# Side-chain substitutions in a nanobody against a Marinitoga nucleotidyltransferase domain protein

The target is a polymerase beta nucleotidyltransferase domain-containing protein from Marinitoga.

Target sequence: MRINEIWNKKKLRKDLIKIFSNNKKIKKVVLFGSRAKENFKNGSDIDIALYGEVLNINDIVSIQVEIEKLEIPYGIDLIIYNKIDSKELKEHIDRVGKILYKRD

Starting nanobody, numbered sequentially along the chain: QVQLVESGGGLVQPGGSLRLSCAASGIFFRYLDVGWYRQAPGKQRELVARSTRDGSTEYADSVKGRFTISRDNDKSTVYLQMNSLKPEDTAVYYCNIAYRARYPGLAIESWGQGTQVTVSS

This is the structural model for those sequences.
């Protein structure tokens, strides 16, 4: 359960929240993961859905830079929620995702 | 969005060479797939060459051995060296940058305006 591993690592959660909160375009961040990987291949172990208007490719790249500085042993993919075309993927995120950060 | 500026196109004789450049202002290339597509009149846009973020390259079969893609992440610039040009290479060439998620079909892309390459005697 990769999402539960992150949730149990208090320092990692704190560092991630700091990164996402620094981008004021982001209104909510949801962690979710694929359960399709049974082996530890190089690839995404953790998928992160970003909620917010006007998020663009530069926002994603900037966030990826900051995440890489954490040097964590997980591959991370960033996805902009409102740009997802797949209804099935959105429903999956809504069902199993865990809110990491929400801006008030 | 990000601005992509292509350069290096033009008119060249068959067998000649051109070097295309695409500079992206305001973005780090390190986490992006970058590449070149082309579109000839009446045809669909097709991949020519791609440099993936992990360092691998892909080429259309029609250009293998003649074209070489390279990238300079520090300058946020991608290049296409085109050698042994043929009339069939005549097209508008487009620069593309993409953040590709692991999920199929999920990419956030940006495109240049295109640069014309014409191979004619």
């Amino acid at each position: 359960m990769r999402i539960n591993e992150i949730w149990n690592k208090k320092k990692l959660r704190k560092d991630l929240i700091k990164i996402f909160s620094n981008n004021k375009k982001i209104k909510k961040v949801v962690l979710f993961g694929s359960r399709a990987k049974e082996n530890f291949k190089n690839g995404s172990d953790i998928d992160i859905a970003l909620y917010g208007e006007v998020l663009n490719i530069n926002d994603i790249v900037s966030i990826q830079v900051e995440i890489e500085k954490l040097e964590i042993p997980y591959g991370i993919d960033l996805i902009i929620y409102n740009k997802i075309d797949s209804k099935e993927l959105k429903e999956h995120i809504d069902r199993v995702g865990k809110i990491l950060y929400k801006r008030d | 969005q990000v601005q992509l500026v292509e350069s290096g196109g033009g008119l060249v004789q068959p067998g000649g060479s051109l070097r295309l450049s695409c500079a992206a202002s305001g973005i780090f290339f390190r986490y992006l797939d970058v590449g070149w597509y082309r579109q000839a009149p009446g045809k669909q846009r097709e991949l020519v060459a791609r440099s993936t973020r992990d360092g691998s390259t892909e080429y259309a079969d029609s250009v293998k051995g003649r074209f070489t893609i390279s990238r300079d992440n520090d300058k946020s610039t991608v290049y296409l060296q085109m050698n042994s040009l043929k009339p069939e290479d005549t097209a508008v060439y487009y620069c593309n940058i993409a953040y590709r998620a692991r999920y199929p079909g999920l990419a956030i892309e940006s495109w240049g305006q295109g640069t014309q390459v014409t191979v004619s005697s």

Every structure and binding effect described here is a computational prediction, not a measurement.

## 1. R30L and Y99D

The R30L/Y99D variant's predicted affinity is far below that of the starting design, which remains the running best. No reliable complex emerges. Originally, CDR1 residue R30 forms a salt bridge with target E68, while Y99 in CDR3 lies against target I57, I60 and L78 and hydrogen-bonds to Q64 and the L78 backbone. Losing the bridge or burying a carboxylate among aliphatic residues could be responsible.

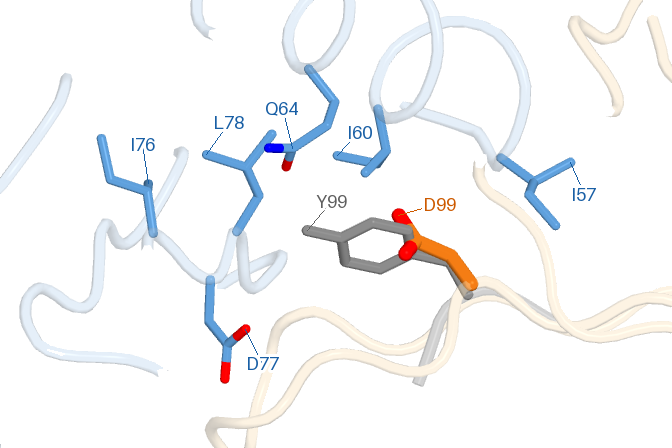
Y99D overlaid on the earlier pose near target I57, I60, Q64 and L78, with the old side chain gray, the new one orange and target residues blue. These views use one predicted model apiece and draw its polar contacts as dashes; the description keeps to bonds found in a majority of the models.

## 2. Y31M and I97K

Y31M with I97K severely impairs predicted binding, and the pair is discarded. The binder's Y31 covers target Q64, V65 and E68, hydrogen-bonding to the last, and its I97 meets target I57. The variant has no dependable pose, but methionine cannot keep that bond, and lysine would bring charge to a nonpolar contact.

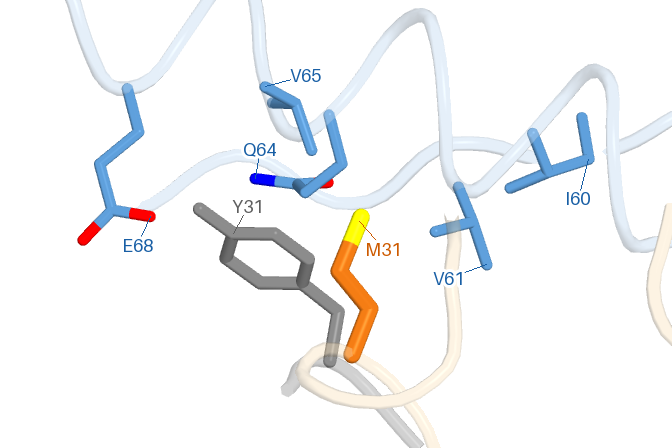
Y31M overlaid on the earlier pose beside target Q64, V65 and E68.

## 3. I27F and F28Y

The binder bearing I27F and F28Y is modelled to engage the target less tightly than the running best. In CDR1, I27 spans I57, N58 and V61 on a target helix, whereas phenylalanine reaches only N58. Binder residue 28 keeps its contact with target V65, so the lost aliphatic packing is the likelier cause.

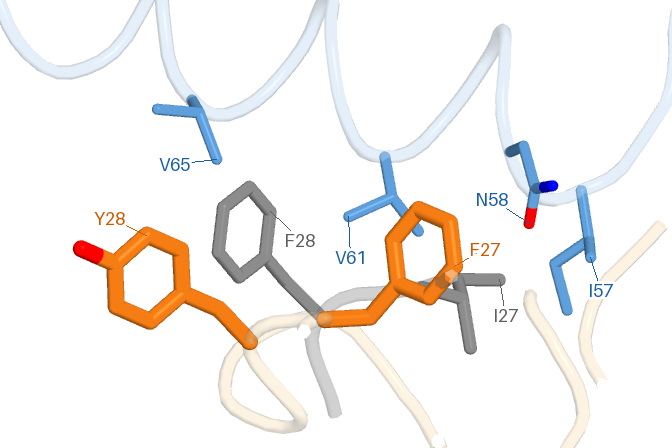
I27F and F28Y with target I57, N58, V61 and V65.

## 4. L32I and R53E

With L32I and R53E in place, the binder is predicted to underperform the running best. Either isomer at binder position 32 meets target I57 and V61, and neither residue at CDR2 position 53 makes a lasting contact. Binder R102 even gains a salt bridge to target D47, so the contacts leave the decline unexplained.

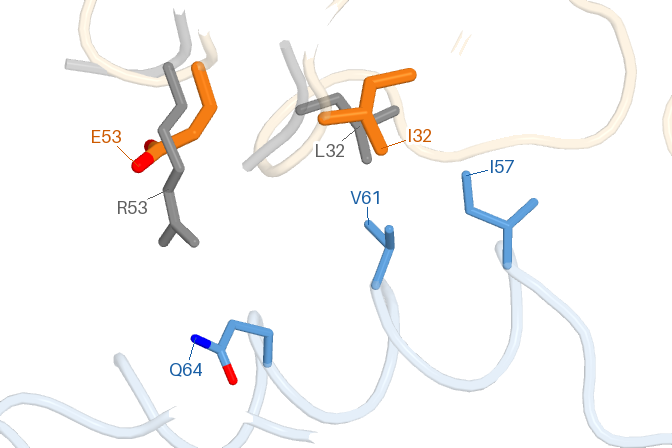
L32I and R53E with target I57, V61 and Q64.

## 5. L32F and A98V

The L32F/A98V variant's computed affinity is lower than that of the running best. Binder F32 still meets target I57 and V61, but V98 loses alanine's faint contact with I57. Despite gains elsewhere, binder I27 leaves target I57 and N58, and Y31 leaves target V65, suggesting that the added bulk displaces CDR1.

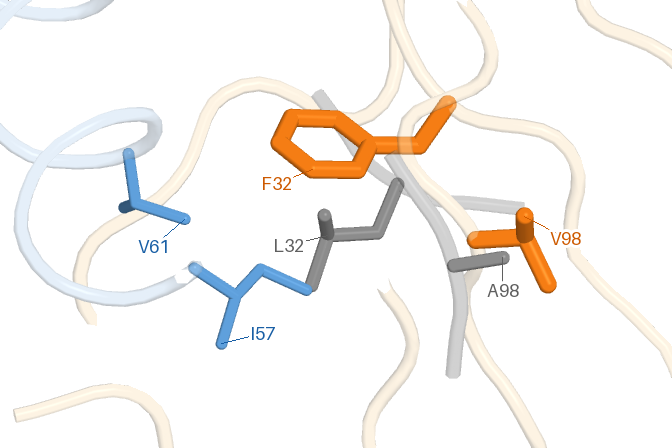
L32F and A98V beside target I57 and V61.

## 6. I27T and R53Y

I27T with R53Y weakens predicted binding. Binder T27 hydrogen-bonds to target N58 but gives up isoleucine's packing with I57 and V61, while Y53 makes no lasting contact. Neighbouring contacts also shift. As with I27F, losing the nonpolar fit at position 27 is a plausible cause.

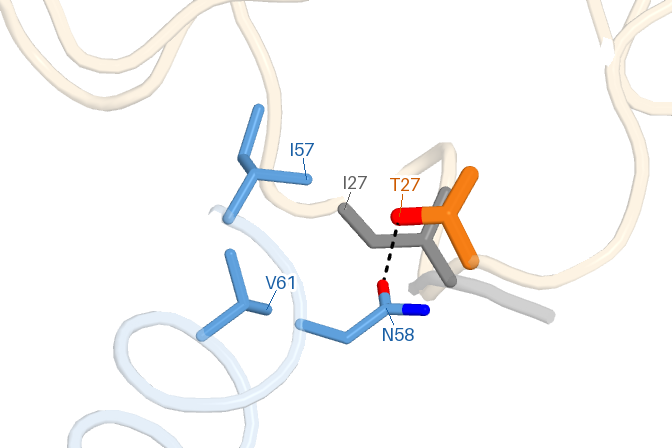
I27T beside target I57, N58 and V61.

## 7. Y99W and Y103F

The binder bearing Y99W and Y103F is expected to hold the target about as tightly as the running best, and is not retained. W99 keeps tyrosine's packing and its bond to the target L78 backbone, but not the bond to Q64. Binder F103 stays against target F32, D47 and L89, losing the D47 hydrogen bond and the I79 contact. The rings seem to matter more than their hydroxyls.

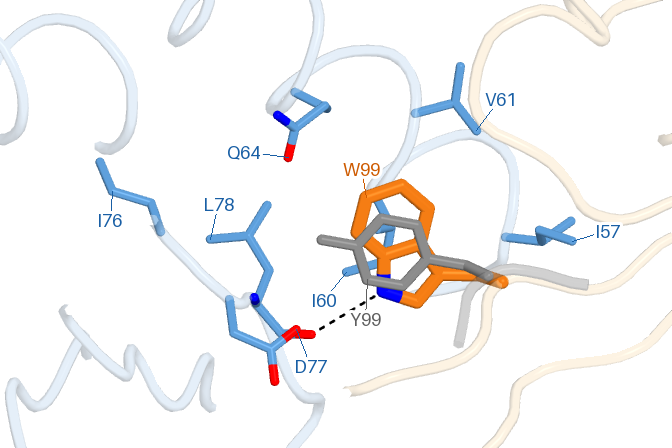
Y99W among target I57, I60, Q64 and L78.

## 8. F28A and R102K

With F28A and R102K, the binder is predicted to outbind the running best, and replaces it. In CDR3, R102 sits near the like-charged target K37, whereas lysine forms salt bridges with target D45 and D47 and preserves the backbone hydrogen bond to D77. Binder A28 only grazes target V61 and V65, where phenylalanine rested against V65. Better charge pairing is a plausible explanation, although neither substitution is isolated.

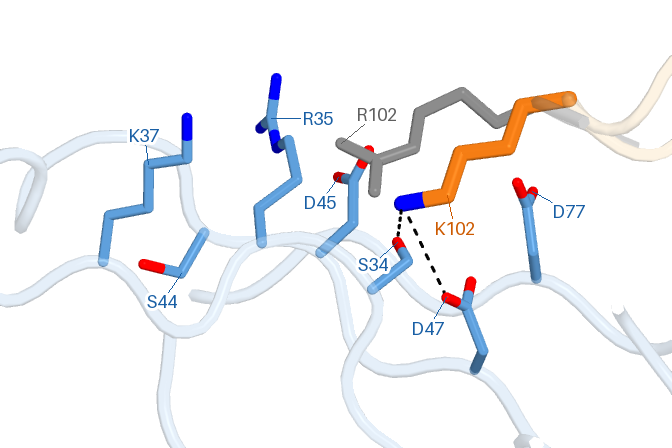
R102K near target K37, D45, D47 and D77.

## 9. Y99F and I108T

The Y99F/I108T variant's predicted affinity is about the same as that of the running best, which stands. F99 keeps its packing but loses tyrosine's hydrogen bonds to target Q64 and L78. In CDR3, T108 retains target I57 and trades I60 and I80 for K83. Binder Y103 leaves target D47, but new contacts, including binder V2 with target I57 and N58, may compensate.

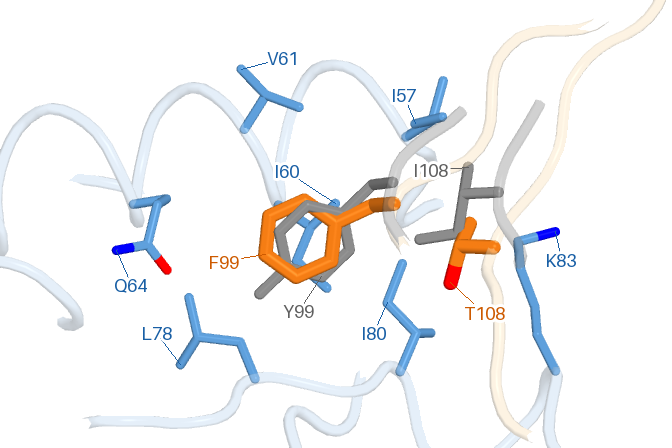
Y99F and I108T with target I57, I60, Q64, L78, I80 and K83.

## 10. Y31L and Y99F

Y31L with Y99F improves predicted binding, and both are carried forward. Binder L31 retains target Q64 but gives up V65 and the hydrogen bond to E68. F99, again without hydrogen bonds, lies against target I57, I60, V61 and Q64. Nonpolar side chains may suit this helical face, where burying hydroxyls costs desolvation, but the separate contributions are unresolved.

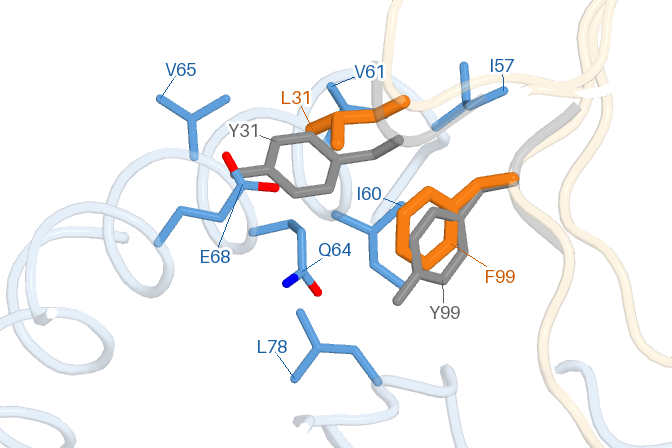
Y31L and Y99F with target I57, I60, V61, Q64 and E68.

## 11. R53Q and I97R

The binder bearing R53Q and I97R is predicted to engage the target far less tightly than the running best, with no trustworthy pose. Binder R53 only brushes target E68, whereas I97 rests against target I57. The parallel with I97K suggests that this nonpolar contact tolerates a long, charged side chain poorly.

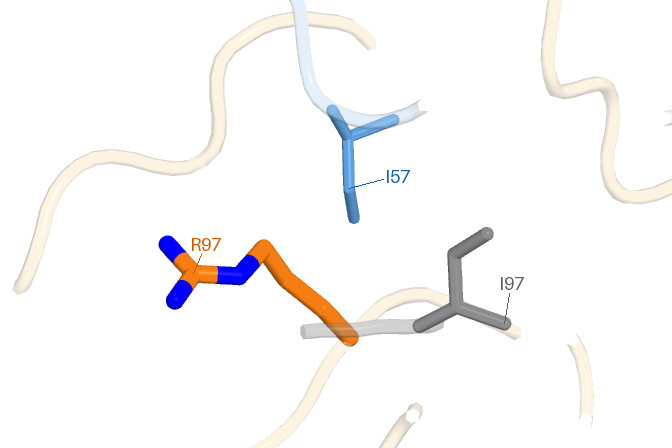
I97R overlaid on the earlier pose beside target I57.

## 12. A28L and F99D

With A28L and F99D, predicted binding falls far short of the running best, and the pose is uncertain. Leucine enlarges a binder residue that just reaches target V61 and V65. Aspartate removes the ring lying against target I57, I60, V61 and Q64. The result echoes Y99D, although A28L may share responsibility.

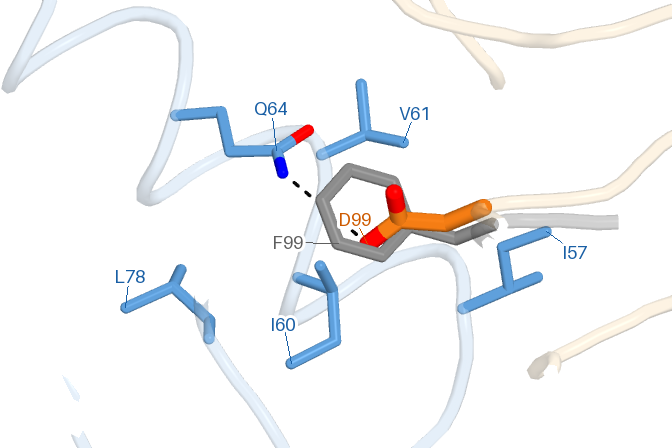
F99D among target I57, I60, V61, Q64 and L78.

## 13. R30Y and L31I

The R30Y/L31I variant's computed affinity roughly equals that of the running best, which is kept. Binder Y30 forfeits the salt bridge to target E68, while I31 extends leucine's contact with target Q64 to V61 and V65. The binder also gains backbone bonds to target N58 and loses some packing with I57. Gains and losses may cancel, so the bridge appears replaceable.

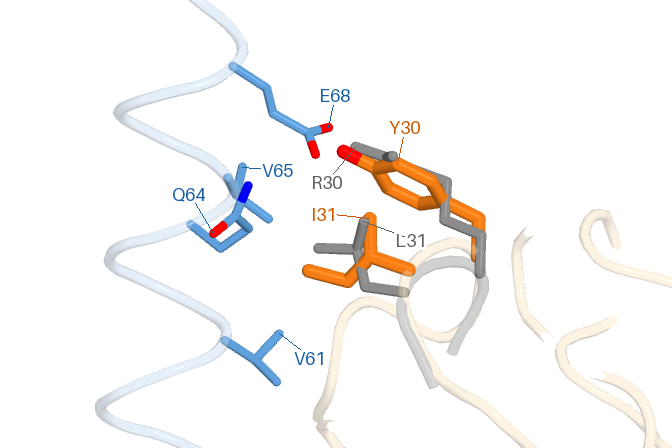
L31I and R30Y along target V61, Q64, V65 and E68.

## 14. A28L and L31H

A28L with L31H greatly impairs predicted binding. Binder H31 keeps target Q64 and adds a hydrogen bond to E68, L28 only skims target V61, and F99 loses its V61 contact. These modest changes do not explain so large a drop. Both candidates containing A28L fare badly, but neither isolates it.

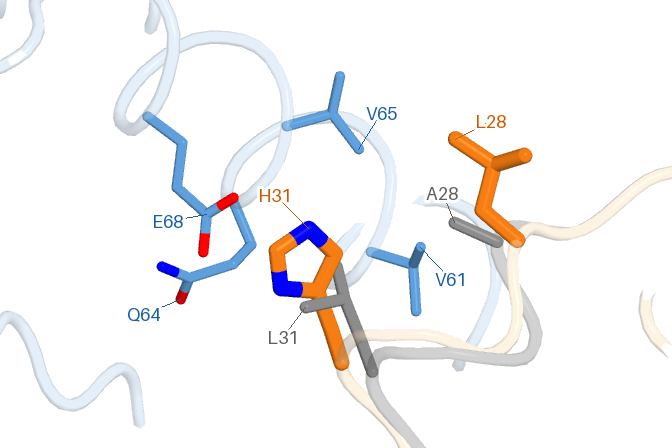
L31H and A28L along target V61, Q64, V65 and E68.

## 15. A101T and L106A

The binder bearing A101T and L106A is modelled to engage the target more tightly, and becomes the running best. In CDR3, T101 settles against the target strand residue I79, which alanine only brushed. A106 keeps I79 but releases target I84, and binder G105 gains a backbone-to-backbone hydrogen bond with target D85. The smaller residue at 106 may let the two loops approach.

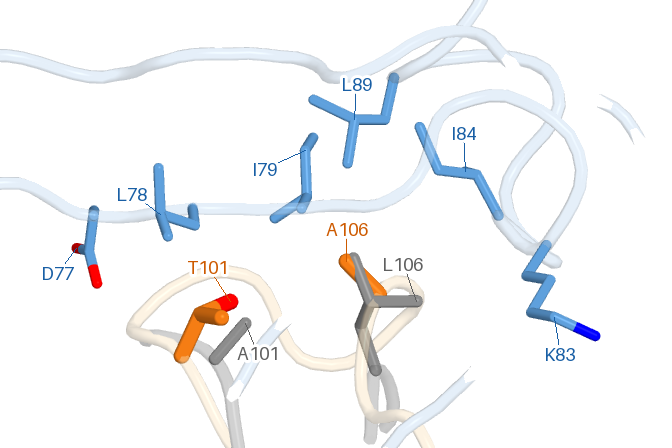
L106A and A101T near target I79 and I84.

## 16. V34A and I108V

With V34A and I108V, the binder is predicted to outbind the running best, and both are adopted. Binder position 34 makes no persistent target contact before or after, and V108 keeps isoleucine's contacts with target I57, I80 and K83. Binder V2 and G26 gain backbone hydrogen bonds to target N58, while F99 leaves I57. The benefit may be indirect, through a reseating of the loops.

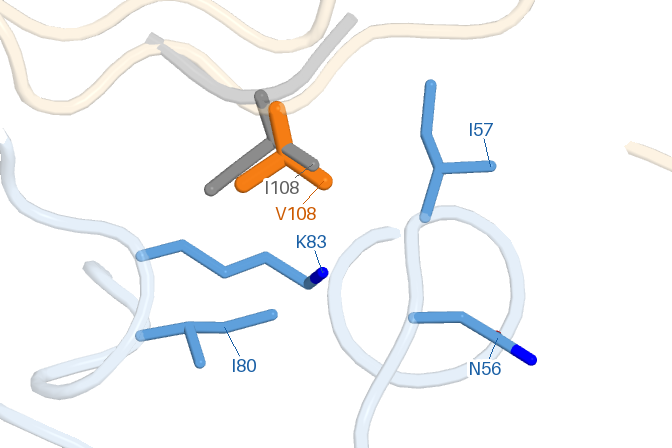
I108V beside target I57, I80 and K83.

## 17. G26Y and G105E

The G26Y/G105E variant's predicted affinity is essentially that of the running best, which stays. Both binder positions keep their backbone bonds, to target N58 and D85 respectively, so neither seems to require glycine. E105 adds contact with target S86 and L89, perhaps offset by lost packing of binder V2 with target N58 and T101 with I79.

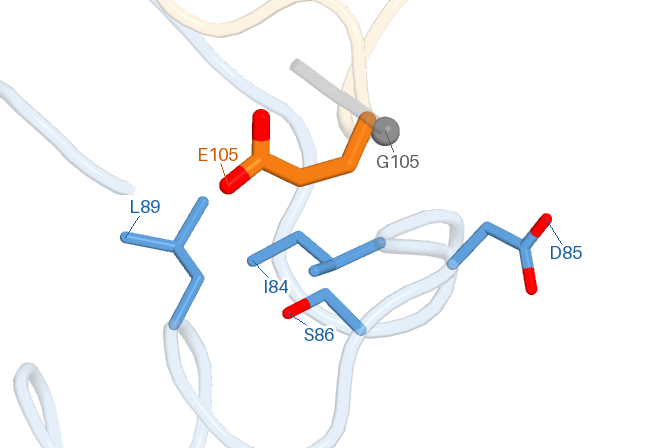
G105E near target I84, D85, S86 and L89.

## 18. L31F and I97T

L31F with I97T weakens predicted binding, and the pair is discarded. Binder F31 spreads beyond target Q64 to V61, V65 and E68, but T97 hardly reaches target I57. Binder V2 and F99 gain contact with I57, while the backbone bonds to target N58 disappear. The broader packing seemingly fails to repay these losses.

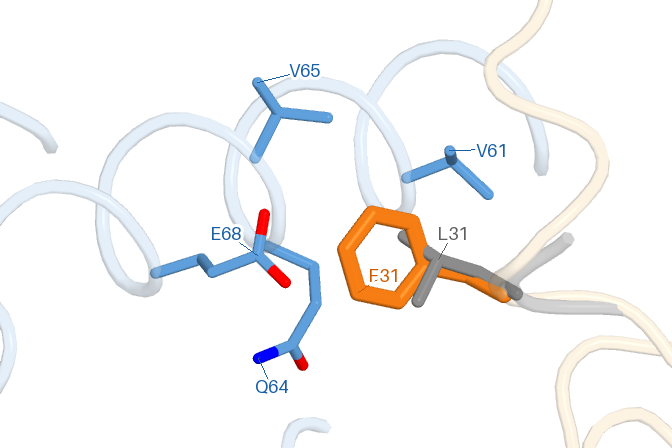
L31F along target V61, Q64, V65 and E68.

## What the predictions favor

The best design is candidate 16, which carries F28A, Y31L, V34A, Y99F, A101T, R102K, L106A and I108V. Its predicted binding is far stronger than that of the starting design, and its interface is modelled with confidence.

Final sequence: QVQLVESGGGLVQPGGSLRLSCAASGIAFRLLDAGWYRQAPGKQRELVARSTRDGSTEYADSVKGRFTISRDNDKSTVYLQMNSLKPEDTAVYYCNIAFRTKYPGAAVESWGQGTQVTVSS

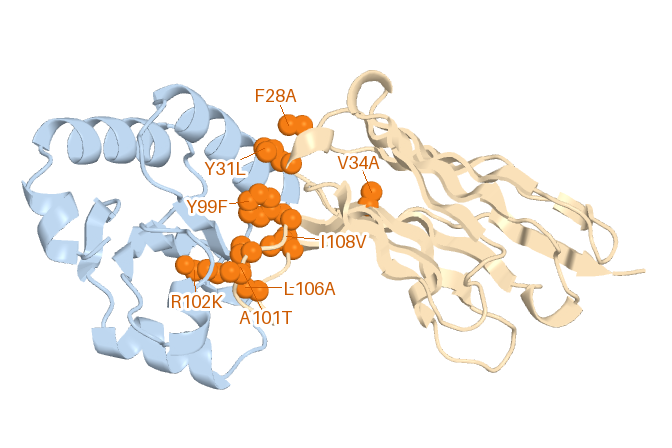
The final complex, with the target pale blue, the binder pale orange and side chains that differ from the start as orange spheres.

Against the target helix bearing I57, I60, V61 and Q64, the predictions favor a nonpolar surface: isoleucine at binder positions 27 and 97, leucine at 32, leucine or isoleucine at 31, an aromatic ring at 99 and valine at 108. The binder's R30 pairs with target E68 but appears replaceable.

Along the target strands, they favor lysine at binder position 102, finally paired with target D47 and D77, and an aromatic ring at 103 against target F32 and L89. The compact binder residues T101 and A106 suit target I79. Alanine at binder positions 28 and 34 accompanies predicted gains, as do backbone bonds to target N58 and D85.

Because the substitutions come in pairs, these assignments remain inferences. The predictions argue most strongly against aspartate at binder position 99, lysine or arginine at 97, and leucine at 28, particularly alongside histidine at 31. They also discourage replacing the binder's I27 or L32.